# Nanobody substitutions against a carboxypeptidase regulatory-like domain

The target is a carboxypeptidase regulatory-like domain-containing protein from Methylococcaceae. Its site spans a short helix, the neighbouring loops and an adjoining sheet. All structures and binding effects described here are computed, and none is measured.

Target sequence: MKRIHLAVIFSAIFVAYPAFAEQTSITPQTQGDVTFVSGGIGINELSQMRALQSDYNLSLLFSVSGTGEYLSDVKVVIKDSNNTICLETVANGPMLFIKLKPGRYSFQVENGGSTRTGKVTVAGNKLSKLSFSLPE

Starting nanobody: QVQLVESGGGLVQAGGSLRLSCAASGSLPGTLAMGWYRQAPGKQRELVAAILSNGRTEYADSVKGRFTISRDNAKNTVYLQMNSLKPGDTAVYYCNLLQYVGGEFVDYWGQGTQVTVSS

Numbering runs sequentially along each chain, with no antibody scheme. Substitutions are always in the nanobody, and each variant is made from and compared with the current lead, initially the starting design.

## The CDR loops around the site

The first variant changes alanine 33 to isoleucine in CDR1 and serine 53 to leucine in CDR2. Ala33 grazes the target's Ile43 and Leu46, while Ser53 rests against its Tyr70. The pair is expected to hurt. Ile33 meets both helix residues more fully and Leu53 adds target Glu69, but the nanobody's Leu98 loses Leu46. The added bulk may displace existing contacts.

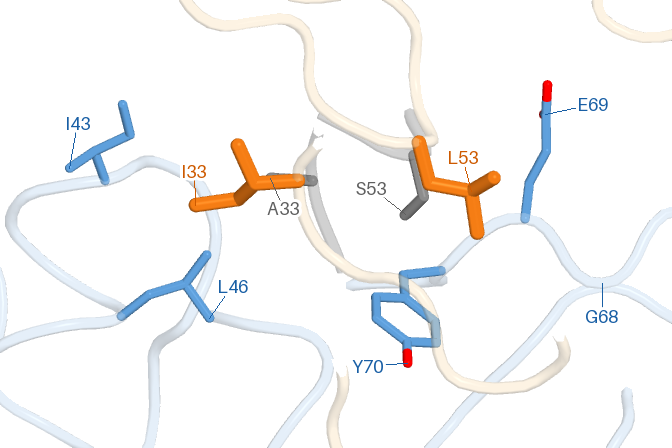
Alanine 33 to isoleucine and serine 53 to leucine near target Ile43, Leu46, Glu69 and Tyr70, with old side chains gray, new ones orange and target residues blue. Throughout, dashed lines are the polar contacts of just the one model drawn; the description keeps to bonds found in a majority of the models.

In CDR3, glycine 103 to glutamate replaces a residue whose backbone hydrogen-bonds to target Gln53. Predicted affinity falls. Glu103 touches target Leu127, but the bond is gone, perhaps because the loop relies on glycine's flexibility.

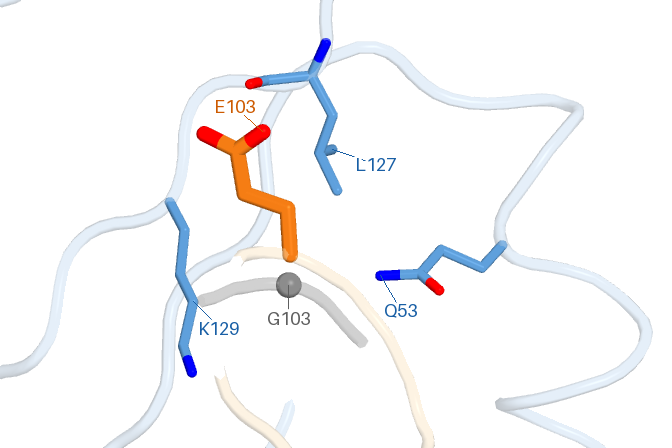
Glycine 103 to glutamate, with target Gln53, Leu127 and Lys129.

Next come leucine 32 to tyrosine and leucine 52 to glutamine. Leu32 sits against the target's Leu46, Tyr70 and Met95, and Leu52 against its Gly42 and Ile43. This variant is predicted to bind far worse. Tyr32 keeps those partners and bonds to the Gly40 backbone, but Gln52 only skims the target, and CDR3 loses hydrogen bonds to Arg50 and Gln53. Those losses may explain the drop, though neither substitution is isolated.

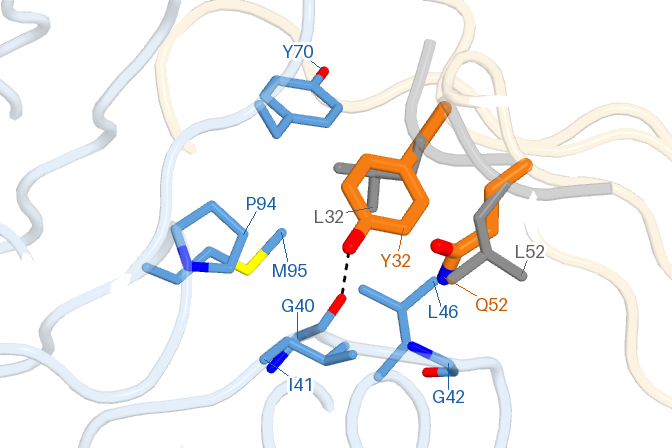
Leucine 32 to tyrosine and leucine 52 to glutamine, with target Gly40, Gly42, Leu46, Tyr70 and Met95.

Alanine 33 to lysine, at the light contact with target Ile43 and Leu46, is paired with glycine 103 to tyrosine, at the bond to Gln53. The modelled interface deteriorates. Tyr103 preserves that bond and reaches target Ser59, Lys129 and Leu130. Lys33, however, puts a charge against the two hydrophobic helix residues, a plausible cost.

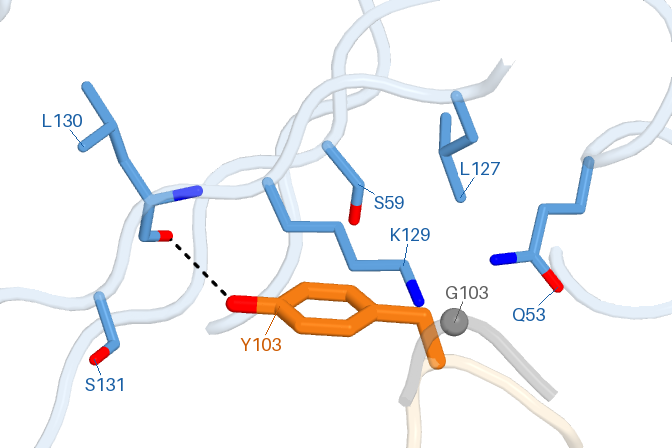
Glycine 103 to tyrosine, with target Gln53, Ser59, Lys129 and Leu130.

Threonine 31 to lysine and leucine 52 to tyrosine alter a faint contact with target Tyr70 and a firmer one with Gly42 and Ile43. The result is a poorer predicted binder. Both new residues form hydrogen bonds, but the nanobody repositions and its Ala50 loses Ile43. The larger ring at 52 may crowd the start of the helix.

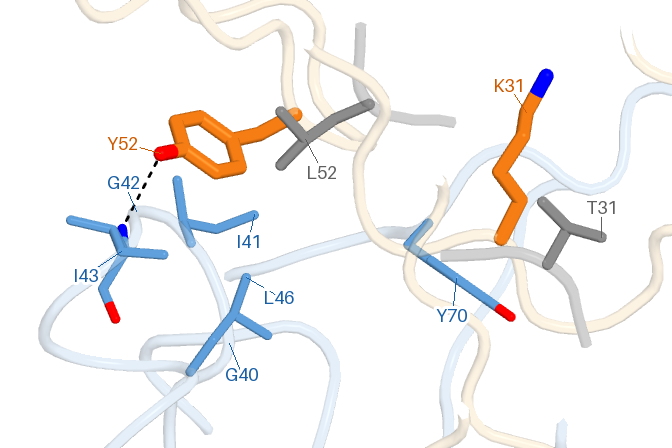
Threonine 31 to lysine and leucine 52 to tyrosine, with target Gly42, Ile43, Leu46 and Tyr70.

## The helix and the adjoining sheet

Phenylalanine 105 to tryptophan changes a CDR3 ring lying among the target's Met49, Arg50, Gln53, Met95 and Phe97. Predicted affinity rises, and this variant becomes the current lead. Trp105 adds target Leu46 and hydrogen-bonds to Gln53, while the nanobody's Tyr100 gives up its own bond there. An indole offers a broad face and an NH donor, which probably suits this hydrophobic patch with a polar rim.

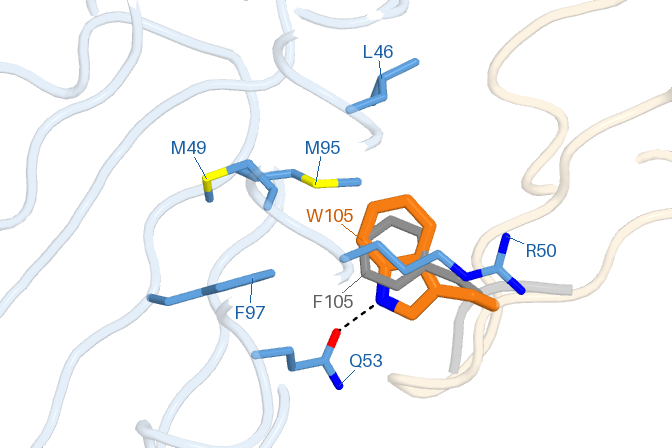
Phenylalanine 105 to tryptophan, with target Leu46, Met49, Arg50, Gln53, Met95 and Phe97.

In CDR2, glutamate 58 to leucine replaces a residue that touches target Gly42 and Ile43 and hydrogen-bonds to the Ile43 backbone. It is expected to hurt badly, and the nanobody can no longer be placed reliably. A carboxylate suits the exposed backbone NH groups at the start of a helix, so leucine likely removes an anchor.

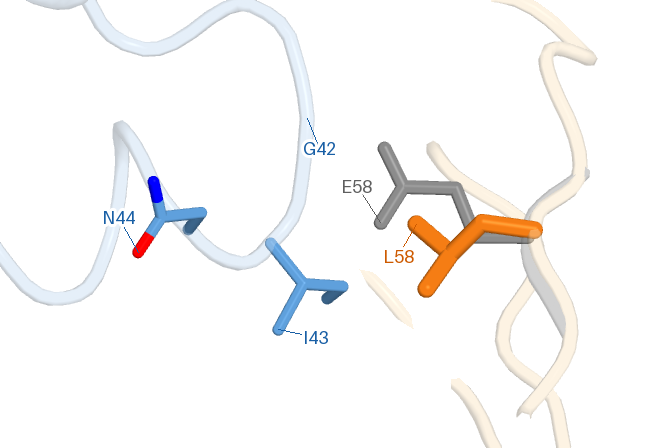
Glutamate 58 to leucine, with the variant laid onto the earlier design's pose near target Gly42, Ile43 and Asn44.

Nearby, alanine 50 to serine adds a hydroxyl to a small side chain resting on target Ile43. The variant is predicted to bind worse. Ser50 keeps the contact, but the nanobody's Glu58 no longer lies against Ile43. A hydroxyl is probably a poor match for this nonpolar neighbour.

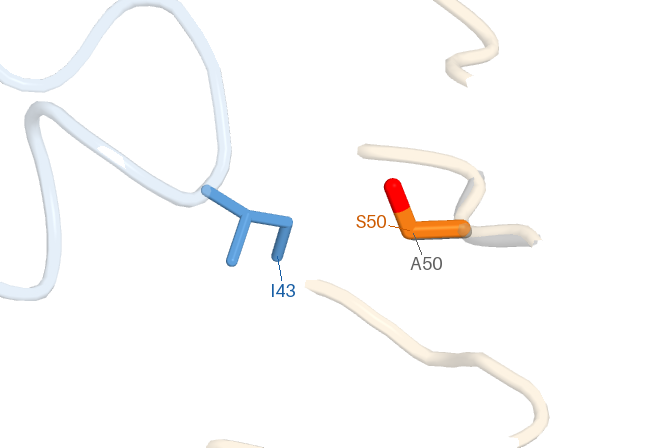
Alanine 50 to serine beside target Ile43, with the old binder laid onto the new pose.

Aspartate 107 to asparagine neutralizes the CDR3 residue that forms a salt bridge with target Arg50. Predicted affinity drops. Asn107 only brushes the arginine, and since the two side chains are similar in shape, the missing charge is the likely cause.

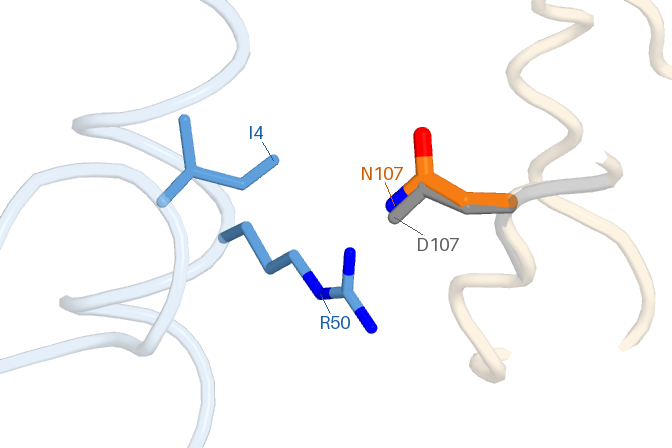
Aspartate 107 to asparagine near target Arg50, with the old binder laid onto the new pose.

With tyrosine 100 to lysine, CDR3 trades a ring that hydrogen-bonds to target Ser59 and covers Leu61 and Met95. The modelled interface deteriorates. Lys100 makes only glancing contacts and the nanobody moves. A flexible, charged chain seems unable to replace both the ring's surface and its hydroxyl.

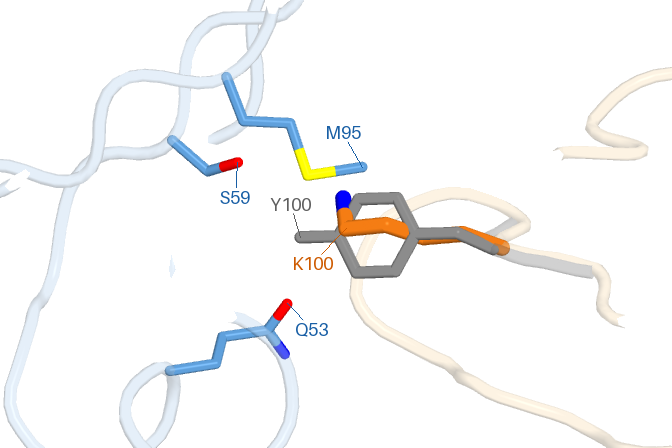
Tyrosine 100 to lysine near target Gln53, Ser59 and Met95, with the old binder laid onto the new pose.

## CDR1 and CDR2 beside the target's loops

Leucine 52 to alanine comes with asparagine 54 to glycine. Leu52 contacts target Gly42 and Ile43, while Asn54 hardly reaches Tyr70. The modelled interface improves, and both substitutions join the current lead. Ala52 retains Gly42, Gly54 has no consistent partner, and the nanobody's Glu58 gains a bond to the target's Asn44 backbone. Less bulk may let CDR2 settle against the helix, though the credit cannot be divided.

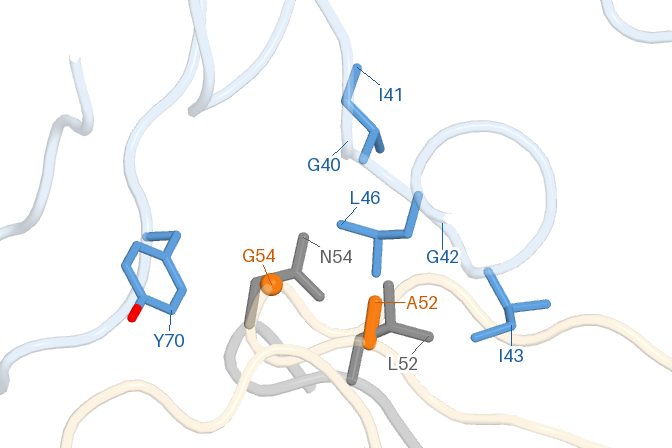
Leucine 52 to alanine and asparagine 54 to glycine, with target Gly42, Ile43 and Tyr70.

Serine 53 to arginine lengthens a side chain lying against target Tyr70. This gives a poorer predicted binder. Arg53 keeps Tyr70 and adds a hydrogen bond to the target's Gly68 backbone, so the contacts do not explain the loss.

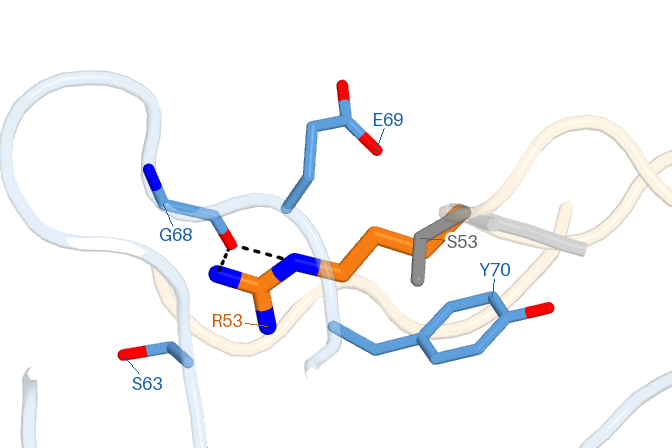
Serine 53 to arginine, with target Gly68, Glu69 and Tyr70.

In CDR1, glycine 30 to histidine and threonine 31 to serine change two residues that now just graze target Tyr70. Predicted affinity is about the same, and the current lead stays. The nanobody shifts, its His30 reaching target Thr67 and Gly68 while its Arg56 loses Ile41. The gains and losses may cancel.

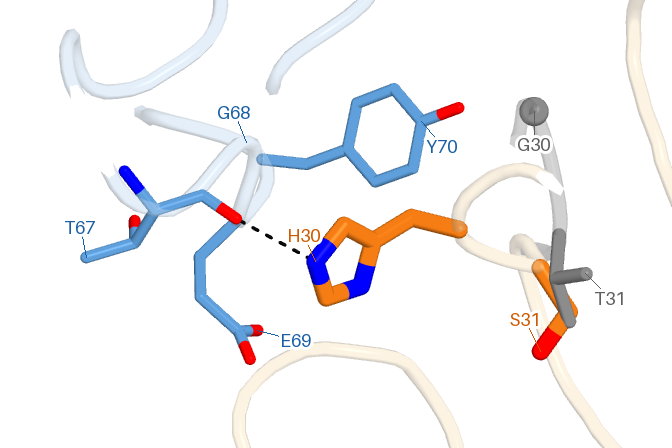
Glycine 30 to histidine and threonine 31 to serine near target Thr67, Gly68 and Tyr70, with the old binder laid onto the new pose.

Threonine 31 to leucine alters that same faint Tyr70 contact on its own. It is expected to hurt. Leu31 engages the target no further, and the nanobody's Arg56 again loses Ile41. The extra hydrophobic surface apparently finds no partner.

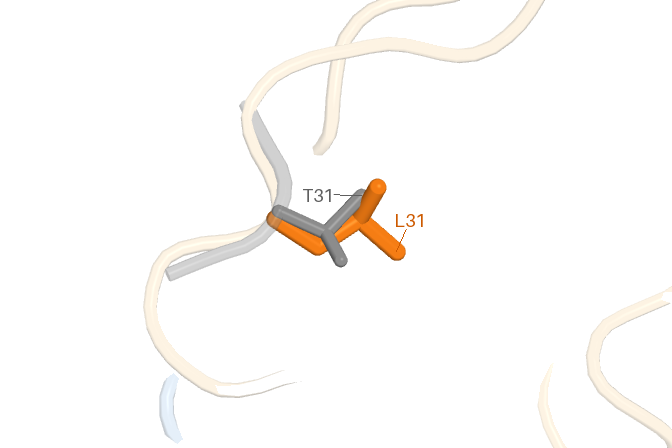
Threonine 31 to leucine, with no target residue close enough to be drawn.

## The two flanks of the site

Glycine 103 to leucine is combined with tryptophan 105 to phenylalanine. Both old residues hydrogen-bond to target Gln53, and Trp105 also spans the patch from Leu46 to Phe97. Predicted affinity falls. Leu103 keeps its bond and adds target Leu127 and Lys129, but Phe105 lacks the Leu46 contact and the Gln53 bond. That fits the earlier preference for tryptophan, although Leu103 may contribute.

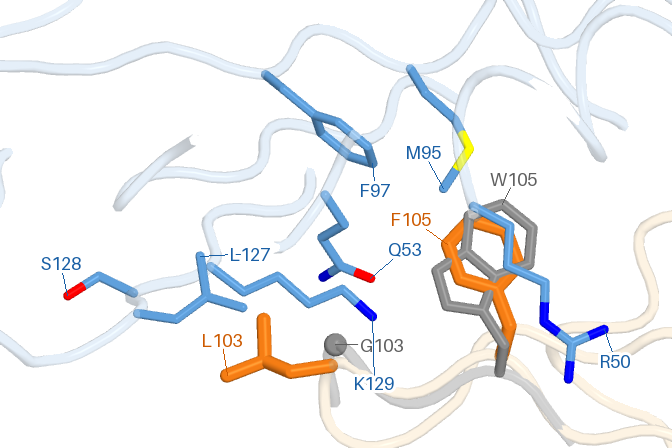
Glycine 103 to leucine and tryptophan 105 to phenylalanine, with target Arg50, Gln53, Met95, Phe97, Leu127 and Lys129.

Leucine 32 to tryptophan accompanies arginine 56 to leucine. Leu32 lies against target Leu46 and Tyr70, and Arg56 against Ile41 and Gly42. This is a better predicted binder, and it becomes the current lead. Trp32 itself only skims Leu46, while Leu56 makes a hydrophobic pairing with Ile41. The nanobody reseats, with its Gly30 and Thr31 bonding to the target's backbone at Gly68 and Gly40, respectively. The benefit may come from this new seating, and neither substitution is tested alone.

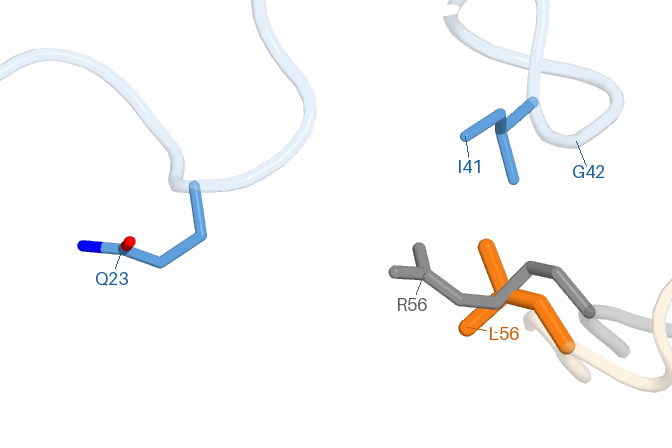
Arginine 56 to leucine, with target Gln23, Ile41 and Gly42.

Glutamate 58 to leucine is tried in this background, where Glu58 bonds to the target's Ile43 backbone and touches Ile43 and Asn44. The variant is predicted to bind far worse, with no trustworthy placement on the target. The repeat supports the idea that this polar anchor helps position the nanobody.

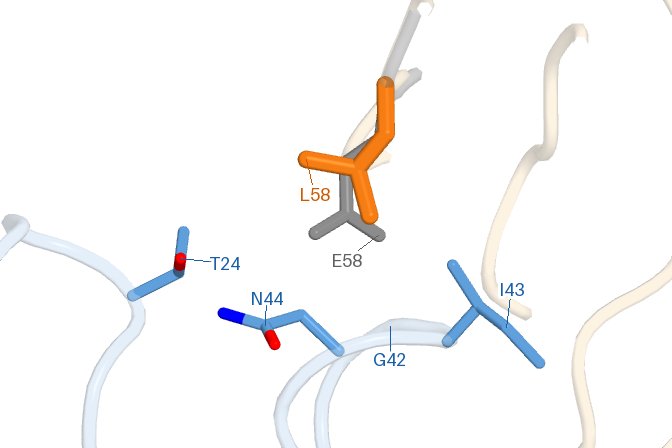
Glutamate 58 to leucine, with the variant laid onto the earlier design's pose near target Gly42, Ile43 and Asn44.

Threonine 31 to serine is paired with glycine 102 to lysine. Thr31 now bonds to the target's Gly40 backbone and contacts Tyr70, Pro94 and Met95, while Gly102 brushes Leu61 and Ser131. The modelled interface deteriorates. Ser31 keeps the bond and Pro94 but loses Tyr70 and Met95, suggesting that threonine's methyl matters in this seating. Lys102 gains little and approaches the like-charged target Lys129, another possible cost.

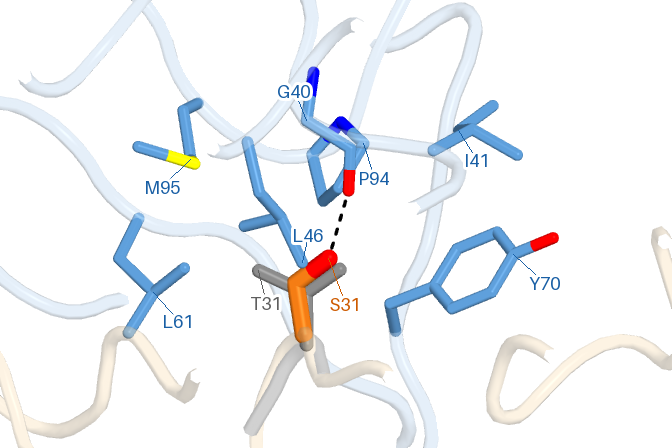
Threonine 31 to serine, with target Gly40, Tyr70, Pro94 and Met95.

## What this target wants from a binder

The best design overall carries leucine 32 to tryptophan, leucine 52 to alanine, asparagine 54 to glycine, arginine 56 to leucine and phenylalanine 105 to tryptophan. It is predicted to bind far better than the start, with a confidently modelled interface.

Final sequence: QVQLVESGGGLVQAGGSLRLSCAASGSLPGTWAMGWYRQAPGKQRELVAAIASGGLTEYADSVKGRFTISRDNAKNTVYLQMNSLKPGDTAVYYCNLLQYVGGEWVDYWGQGTQVTVSS

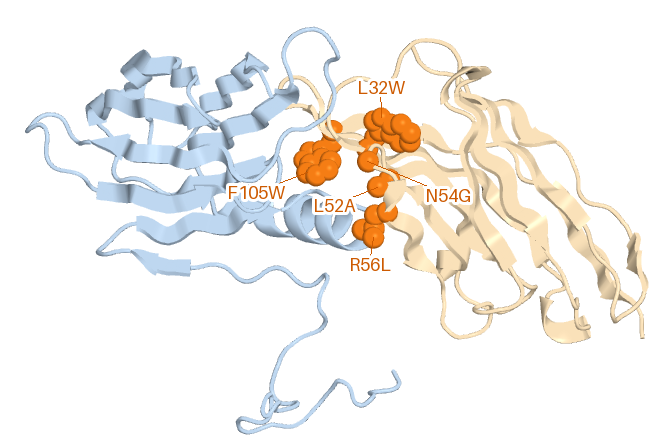
The whole final complex, with the target pale blue, the binder pale orange and the side chains that differ from the start as orange spheres.

Along the target's helix, the predictions favor glutamate at nanobody position 58 to bond with the Ile43 backbone, and a negative charge at 107 opposite Arg50. They favor nonpolar cover for target Ile43, supplied by the nanobody's Ala33, Leu47, Ala50 and Leu98. Two aromatics that also form hydrogen bonds carry much of CDR3's contact: Trp105 over target Leu46, Met49 and Met95 and bonded to Gln53, and Tyr100 over Leu61, Met95 and Phe97 and bonded to Ser59.

On the flanks, the favored design has Thr31 between the target's loops, Leu56 against target Ile41, and Gly103 and Glu104 engaging target Lys129. Small residues at 52 and 54, and Trp32 with Leu56, are supported only as pairs.

The predictions argue most strongly against replacing Glu58 with leucine. They also disfavor neutralizing Asp107, putting lysine at 100 and adding a hydroxyl at 50. Every variant with a larger residue at 33, 52, 53 or 103 is a poorer predicted binder, though most of these carry a second substitution. Several gain contacts along the way, so a new contact is best weighed against what it displaces.